User: The target is the antitoxin Xre/MbcA/ParS toxin-binding domain-containing protein from Alcanivorax sp. 1008, possibly just one domain of it: MYPETSLNEGLMAGANKPQPTKRIATALAADVLGSPENAKAWLNTPNAALGSKKPADLLSTQAGTNQVCSVLYAIQYGGAV

The starting binder is a nanobody: QVKLEESGGGLVQAGGSLRLSCAASGSTFGPDIMGWFRQAPGKEREFVADIGKIRKNAYYADSVKGRFTIYRDNYKNTVYLQMNSLKPEDTAVYYCNAFDIRSLDNYWGQGTQVTVSS

The predicted pose of the binder on its target:
């Protein structure tokens, strides 16, 4: 039996699936946040949703890249109520 | 799920031009990032260009900057790669790539051959 945290389900689900790259996450940030300049600022700012880590620092691992993309998804779609 | 169909490949002389197209189907809102990779025989697949859906920011590999232009038509969910000033080194199978943020999945086309002679 493998314990999984529900918070990280989307972040860990990428282990057996095609997964975003650092380049994709960076491009996605620019698209979601409105410009490459906004993306750069966001990537280099500690983020509470990521345990107060800079999103850019998480892009060195696949799990971190999935986390960053999931936060960008929440920014784009999660507030649409 | 997203399906990608590439077209526009072929044989062209050095200095010539080609335009690749890739149509995406099966995505309600269109893929968030669409782009192109290429693979020459015996080499690893390498990034060429990609473009976002909303702001359409385009990114290019250094080897193609100034010669290739990527653009997309969101109504047709189609990405294009205009390739100018082609060199024999550009010879490869070109693969369309799409990323869907909702599923966190990458999708790949089957590839289209580009051959640059002389």
């Amino acid at each position: 039996m493998y314990p999984e945290t529900s918070l990280n389900e989307g972040l860990m689900a990428g282990a057996n699936k095609p997964q975003p790259t650092k380049r994709i996450a960076t491009a996605l940030a620019a698209d979601v946040l409105g410009s490459p300049e906004n993306a750069k600022a966001w990537l280099n700012t500690p983020n509470a949703a990521l345990g107060s880590k800079k999103p850019a620092d998480l892009l060195s691992t696949q799990a971190g890249t999935n986390q960053v993309c999931s936060v960008l998804y929440a920014i784009q779609y999660g507030g649409a109520v | 799920q997203v399906k990608l169909e590439e077209s526009g490949g072929g044989l062209v002389q050095a200095g010539g031009s080609l335009r690749l197209s890739c149509a995406a189907s099966g995505s309600t809102f269109g893929p968030d990032i669409m782009g192109w990779f290429r693979q020459a025989p015996g080499k690893e697949r390498e990034f060429v260009a990609d473009i976002g859906k909303i702001r359409k920011n385009a990114y290019y590999a250094d080897s193609v900057k100034g010669r290739f232009t990527i653009y997309r038509d969101n109504y047709k969910n189609t990405v294009y790669l205009q390739m100018n000033s082609l060199k024999p080194e550009d010879t490869a199978v070109y693969y369309c790539n799409a990323f869907d943020i909702r599923s966190l999945d990458n999708y790949w086309g089957q590839g289209t051959q580009v051959t640059v002679s002389s």

Where do they meet?

Model: The site spans the target's helical residues from R23 to D31 and from N66 to Y77, plus loop residues including Q19, P20 and P36. Numbering runs sequentially along each chain, without an antibody scheme. All structures and binding outcomes here are computed predictions, not measurements.

User: The first round mutates the binder's CDR3, N to Y at position 106. What happens?

Model: N106 hydrogen-bonds to the target's Q19 backbone. Predicted binding is essentially unchanged, so the starting design remains the running best. Tyrosine lies against the target's P18, Q19 and I24, perhaps just offsetting the lost bond.

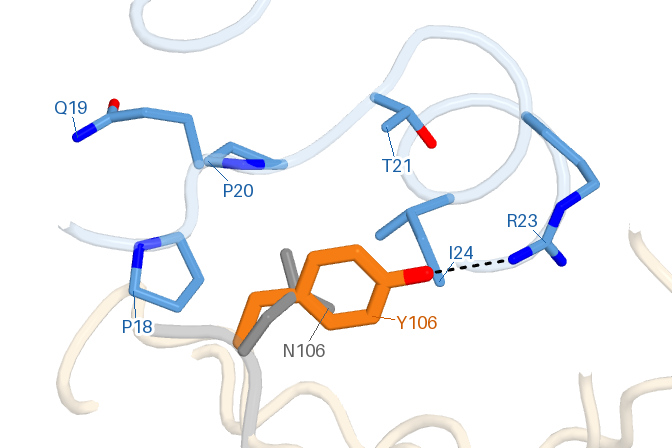
N to Y at position 106 near the target's P18, Q19 and I24, with the old side chain gray, the new one orange and target residues blue. Each close-up shows one of several predicted models, with close polar atoms joined by dashes; only those that persist from model to model count as bonds in the text.

User: What about K to N at position 53, in CDR2?

Model: K53 makes a backbone hydrogen bond to the target's D31. The modelled interface deteriorates, and the mutation is dropped. No reliable pose emerges, so the cause is uncertain, though a positive charge may help near that aspartate.

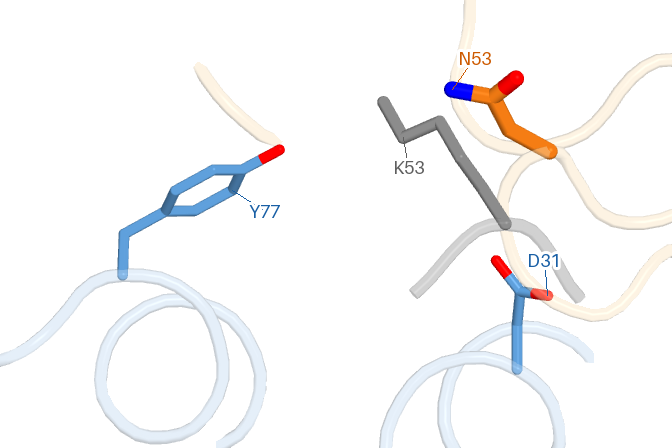
K to N at position 53, with the target's D31 and Y77.

User: And N to V at position 106?

Model: This again replaces the asparagine bonded to the target's Q19. The modelled interaction gets stronger, making this the running best. Valine nestles against the target's P18, Q19, P20 and I24, where a compact nonpolar group seems to fit. The binder's F99 also reaches C69 and its W108 reaches P18, while its I101 leaves L72.

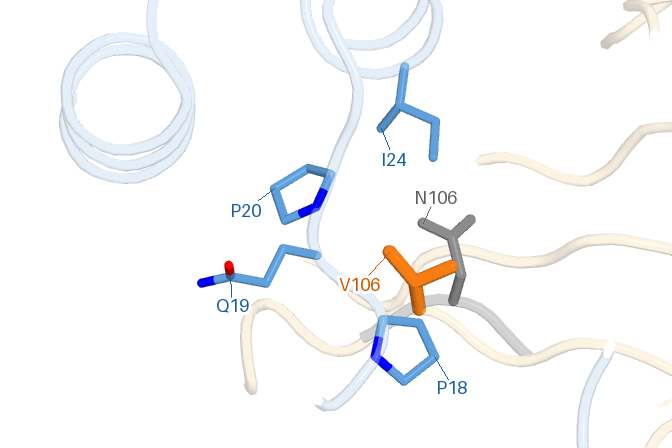
N to V at position 106, with the target's P18, Q19, P20 and I24.

User: With V106 in place, how does F to W at position 99 fare?

Model: F99, in CDR3, touches the target's P20, I24, L28 and C69. Predicted binding is greatly reduced, so phenylalanine stays. The complex cannot be placed with confidence; the larger ring may not fit.

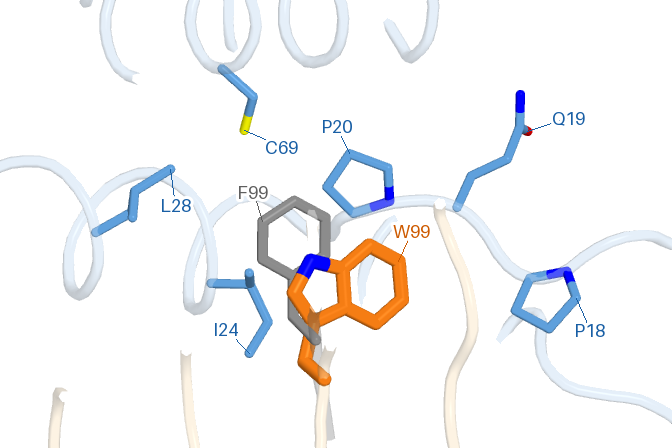
F to W at position 99, with the target's P20, I24, L28 and C69.

User: Nearby, what does I to L at position 101 do?

Model: I101 rests against the target's L28 and Y73. The modelled interaction gets weaker, and leucine is discarded. It keeps both contacts and adds Q76 and Y77, but the binder's F99 loses L28. Its shape may disturb neighbouring packing.

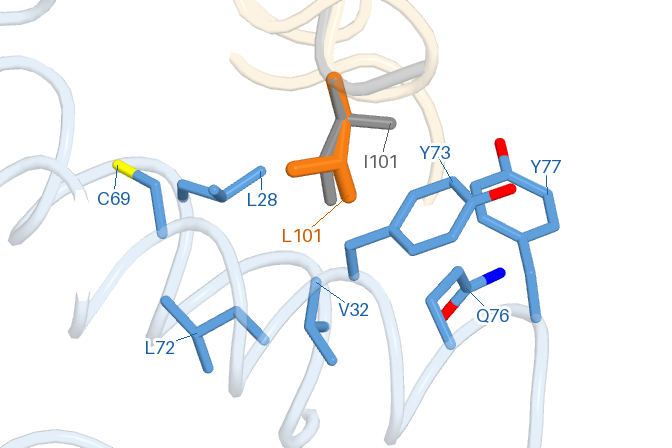
I to L at position 101, with the target's L28, Y73, Q76 and Y77.

User: How about V to E at position 106?

Model: V106 covers the target's P18 to P20 and I24. The modelled interface deteriorates sharply, so valine remains. Glutamate holds only I24, and the binder's F99 loses L28 and C69. A charge probably suits this largely nonpolar patch poorly.

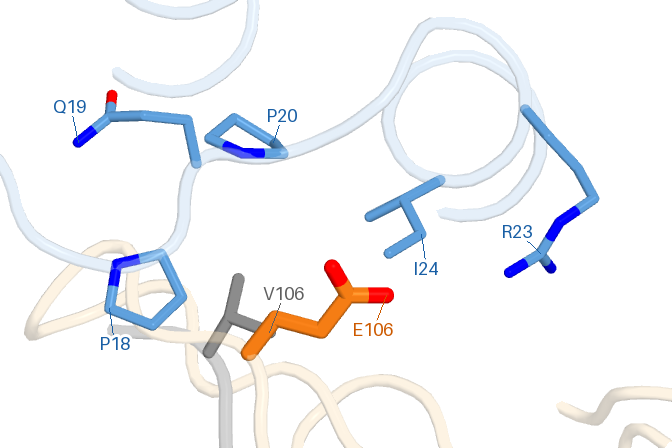
V to E at position 106, with the target's P18, Q19, P20 and I24.

User: What follows from R to G at position 102?

Model: R102, in CDR3, lies against the target's Y73 and Y77 and hydrogen-bonds to the latter. Predicted binding is reduced, and arginine is retained. Glycine only grazes Y73, and the binder's W108 loses P18. Lost side-chain contact or a looser loop could be responsible.

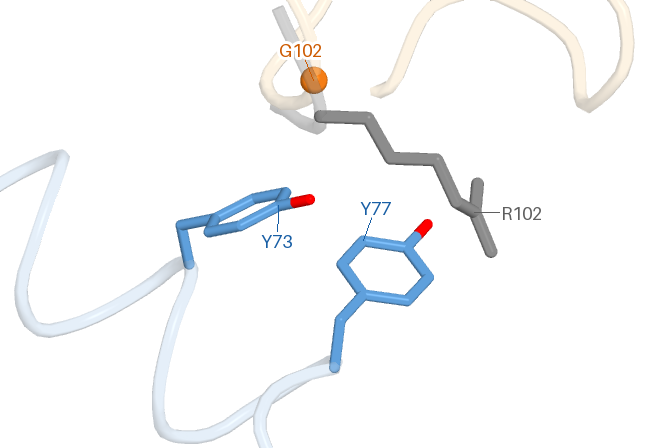
R to G at position 102, with the target's Y73 and Y77.

User: And I to A at position 101?

Model: The isoleucine contacts the target's L28 and Y73. Here the modelled interface improves greatly, giving a new running best. Alanine keeps both contacts. The binder's K53 gains a hydrogen bond to Y77, I54 reaches Q76 and L104 reaches N66, although F99 loses L28 and R102 loses Y77. Less bulk may let the surrounding loops settle closer.

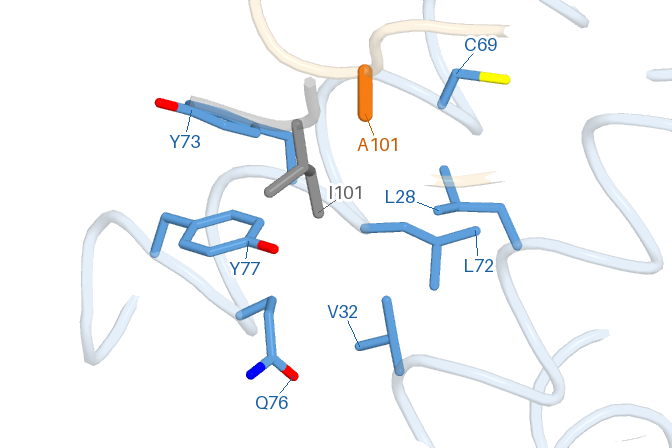
I to A at position 101, with the target's L28, Y73, Q76 and Y77.

User: Carrying V106 and A101, what does L to D at position 104 do?

Model: L104, in CDR3, meets the target's N66 and C69. The modelled interaction gets much weaker, so leucine is kept. Aspartate merely brushes these and the target's K17 and P20, and the bond from the binder's K53 to Y77 disappears. A short, charged group likely cannot replace leucine's packing.

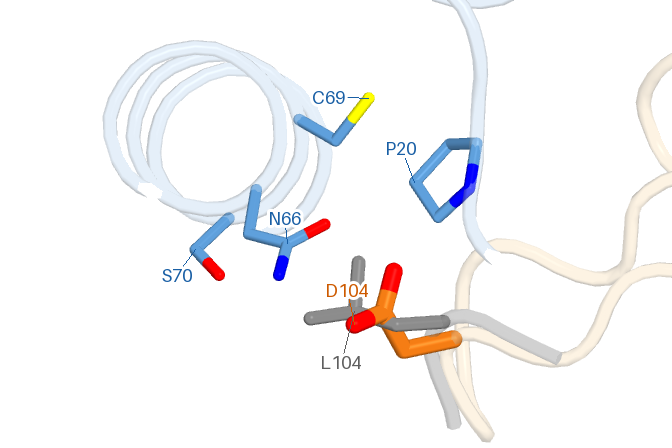
L to D at position 104, with the target's P20, N66, C69 and S70.

User: What about Y to H at position 59, in CDR2?

Model: Y59 touches the target's R23, A27 and A30. Predicted binding is about the same, and the running best stands. Histidine retains only A27, and the binder's N57 loses P36. The contacts don't explain why this costs so little.

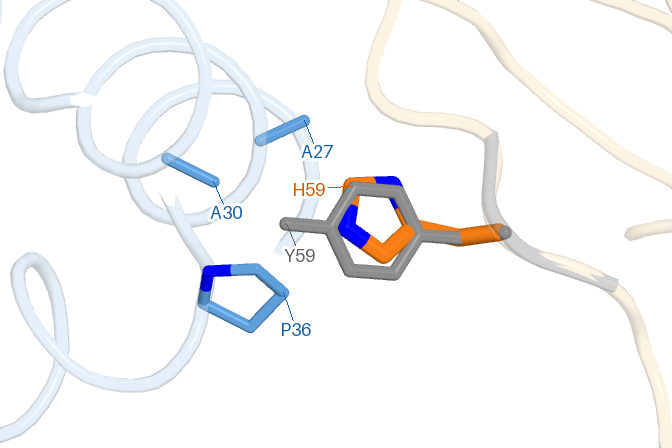
Y to H at position 59, with the old binder laid onto the new pose and the target's A27, A30 and P36.

User: And G to L at position 52?

Model: G52, in CDR2, has only glancing contact with the target's D31. Predicted binding is heavily reduced, so glycine stays. There is no trustworthy pose, but a side chain might crowd the loop against D31.

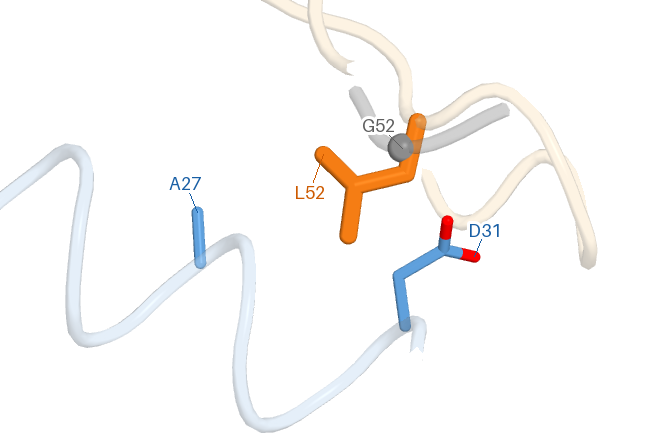
G to L at position 52, with the target's A27 and D31.

User: In CDR1, how does I to Q at position 33 fare?

Model: I33 sits against the target's A27 and L28. The modelled interface deteriorates, and glutamine is not adopted. It keeps A27 but loses L28, suggesting that this helix face prefers a nonpolar partner.

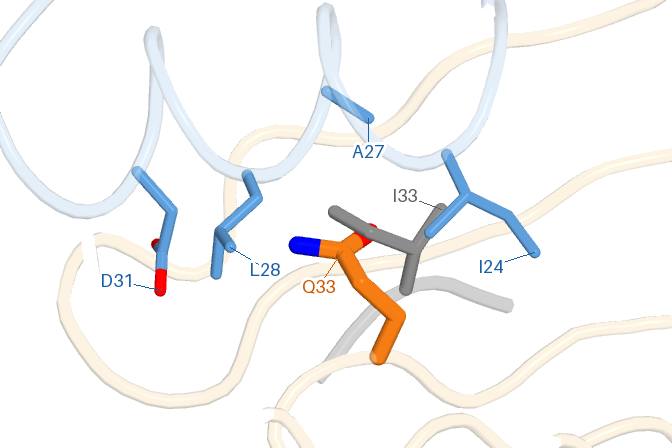
I to Q at position 33, with the target's I24, A27, L28 and D31.

User: What happens with F to H at position 99?

Model: F99 now contacts the target's P20, I24 and C69. The modelled interaction gets far weaker, leaving the running best as it is. Histidine keeps P20 and I24 but misses C69. Together with tryptophan, this suggests that both phenylalanine's size and its nonpolar character matter.

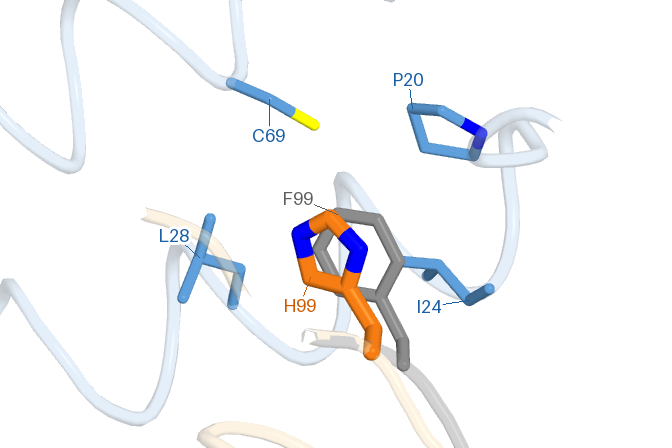
F to H at position 99, with the target's P20, I24, L28 and C69.

User: And G to H at position 52?

Model: This replaces the glycine skimming the target's D31. The modelled interface deteriorates severely, and the mutation is set aside. As with leucine, no dependable pose is found. The loop may lack room or need glycine's backbone freedom.

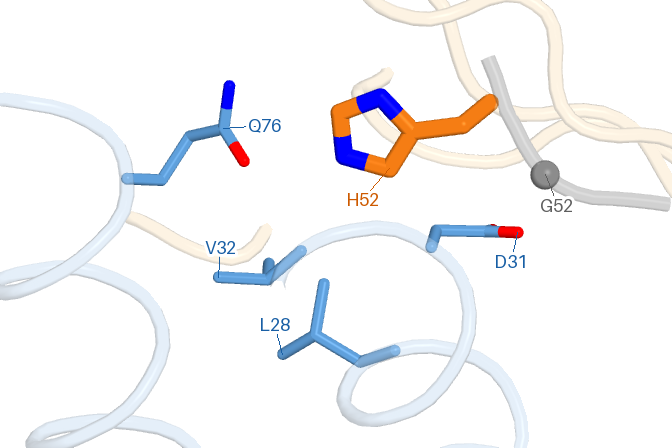
G to H at position 52, with the target's L28, D31, V32 and Q76.

User: What does I to R at position 54 do?

Model: I54, in CDR2, makes a backbone hydrogen bond to the target's D31 and touches D31 and Q76. Predicted binding is improved, and this becomes the running best. Arginine preserves those contacts, adding a salt bridge to D31 and a hydrogen bond to Q76. These plausibly outweigh the binder's K53 losing its bond to Y77 and Y59 leaving A27.

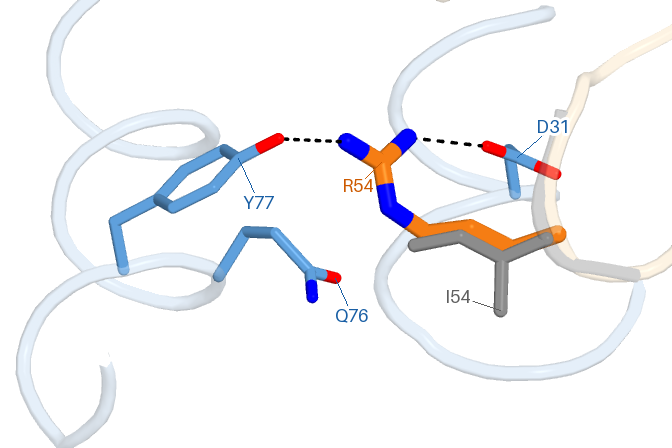
I to R at position 54, with the target's D31, Q76 and Y77.

User: With R54 included, how about Y to N at position 59?

Model: Y59 now leans on the target's R23. The modelled interaction gets weaker, so tyrosine stays. Asparagine scarcely reaches A27, and the salt bridge from the binder's D50 to R23 is lost. Since histidine is tolerated, a ring here may help support that arrangement.

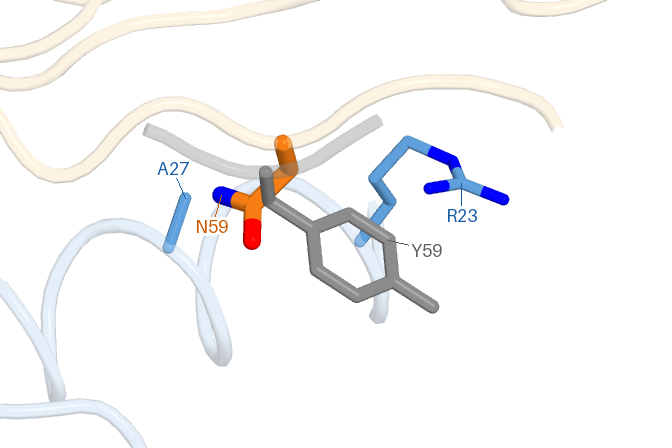
Y to N at position 59, with the target's R23 and A27.

User: Which design is best overall?

Model: The one carrying V106, A101 and R54. Its predicted binding is greatly improved over the start, with a confidently modelled interface: QVKLEESGGGLVQAGGSLRLSCAASGSTFGPDIMGWFRQAPGKEREFVADIGKRRKNAYYADSVKGRFTIYRDNYKNTVYLQMNSLKPEDTAVYYCNAFDARSLDVYWGQGTQVTVSS

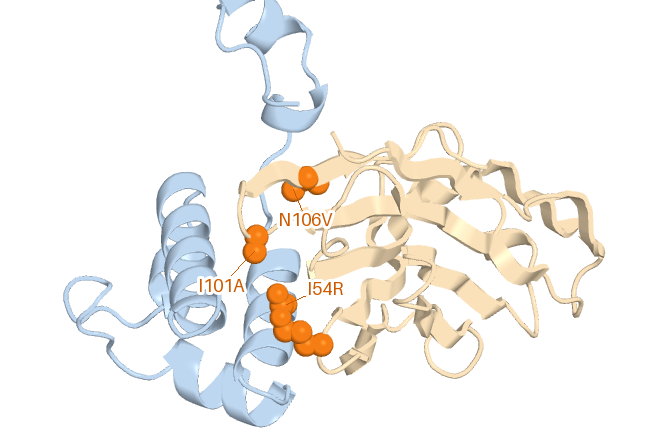
The whole final complex, with the target pale blue, the binder pale orange and side chains differing from the start as orange spheres.

User: So what does this target want from a binder?

Model: The predictions favor well-fitted nonpolar side chains on the binder: I33 against the target's A27 and L28, F99 against P20, I24 and C69, L104 against N66 and C69, and V106 against P18 to P20. Position 101 does best with a small alanine, flanked by R102 on the target's Y73.

Around the target's D31, they favor the binder's K53 and R54, whose backbone bonds join that of R55, with glycine at 52. Near the target's R23, the binder's D50 supplies a salt bridge, and position 59 seems to need an aromatic ring.

They argue against bulk at binder positions 52 and 101, acidic residues at 104 and 106, glutamine at 33, glycine at 102, asparagine at 53 or 59, and tryptophan or histidine at 99.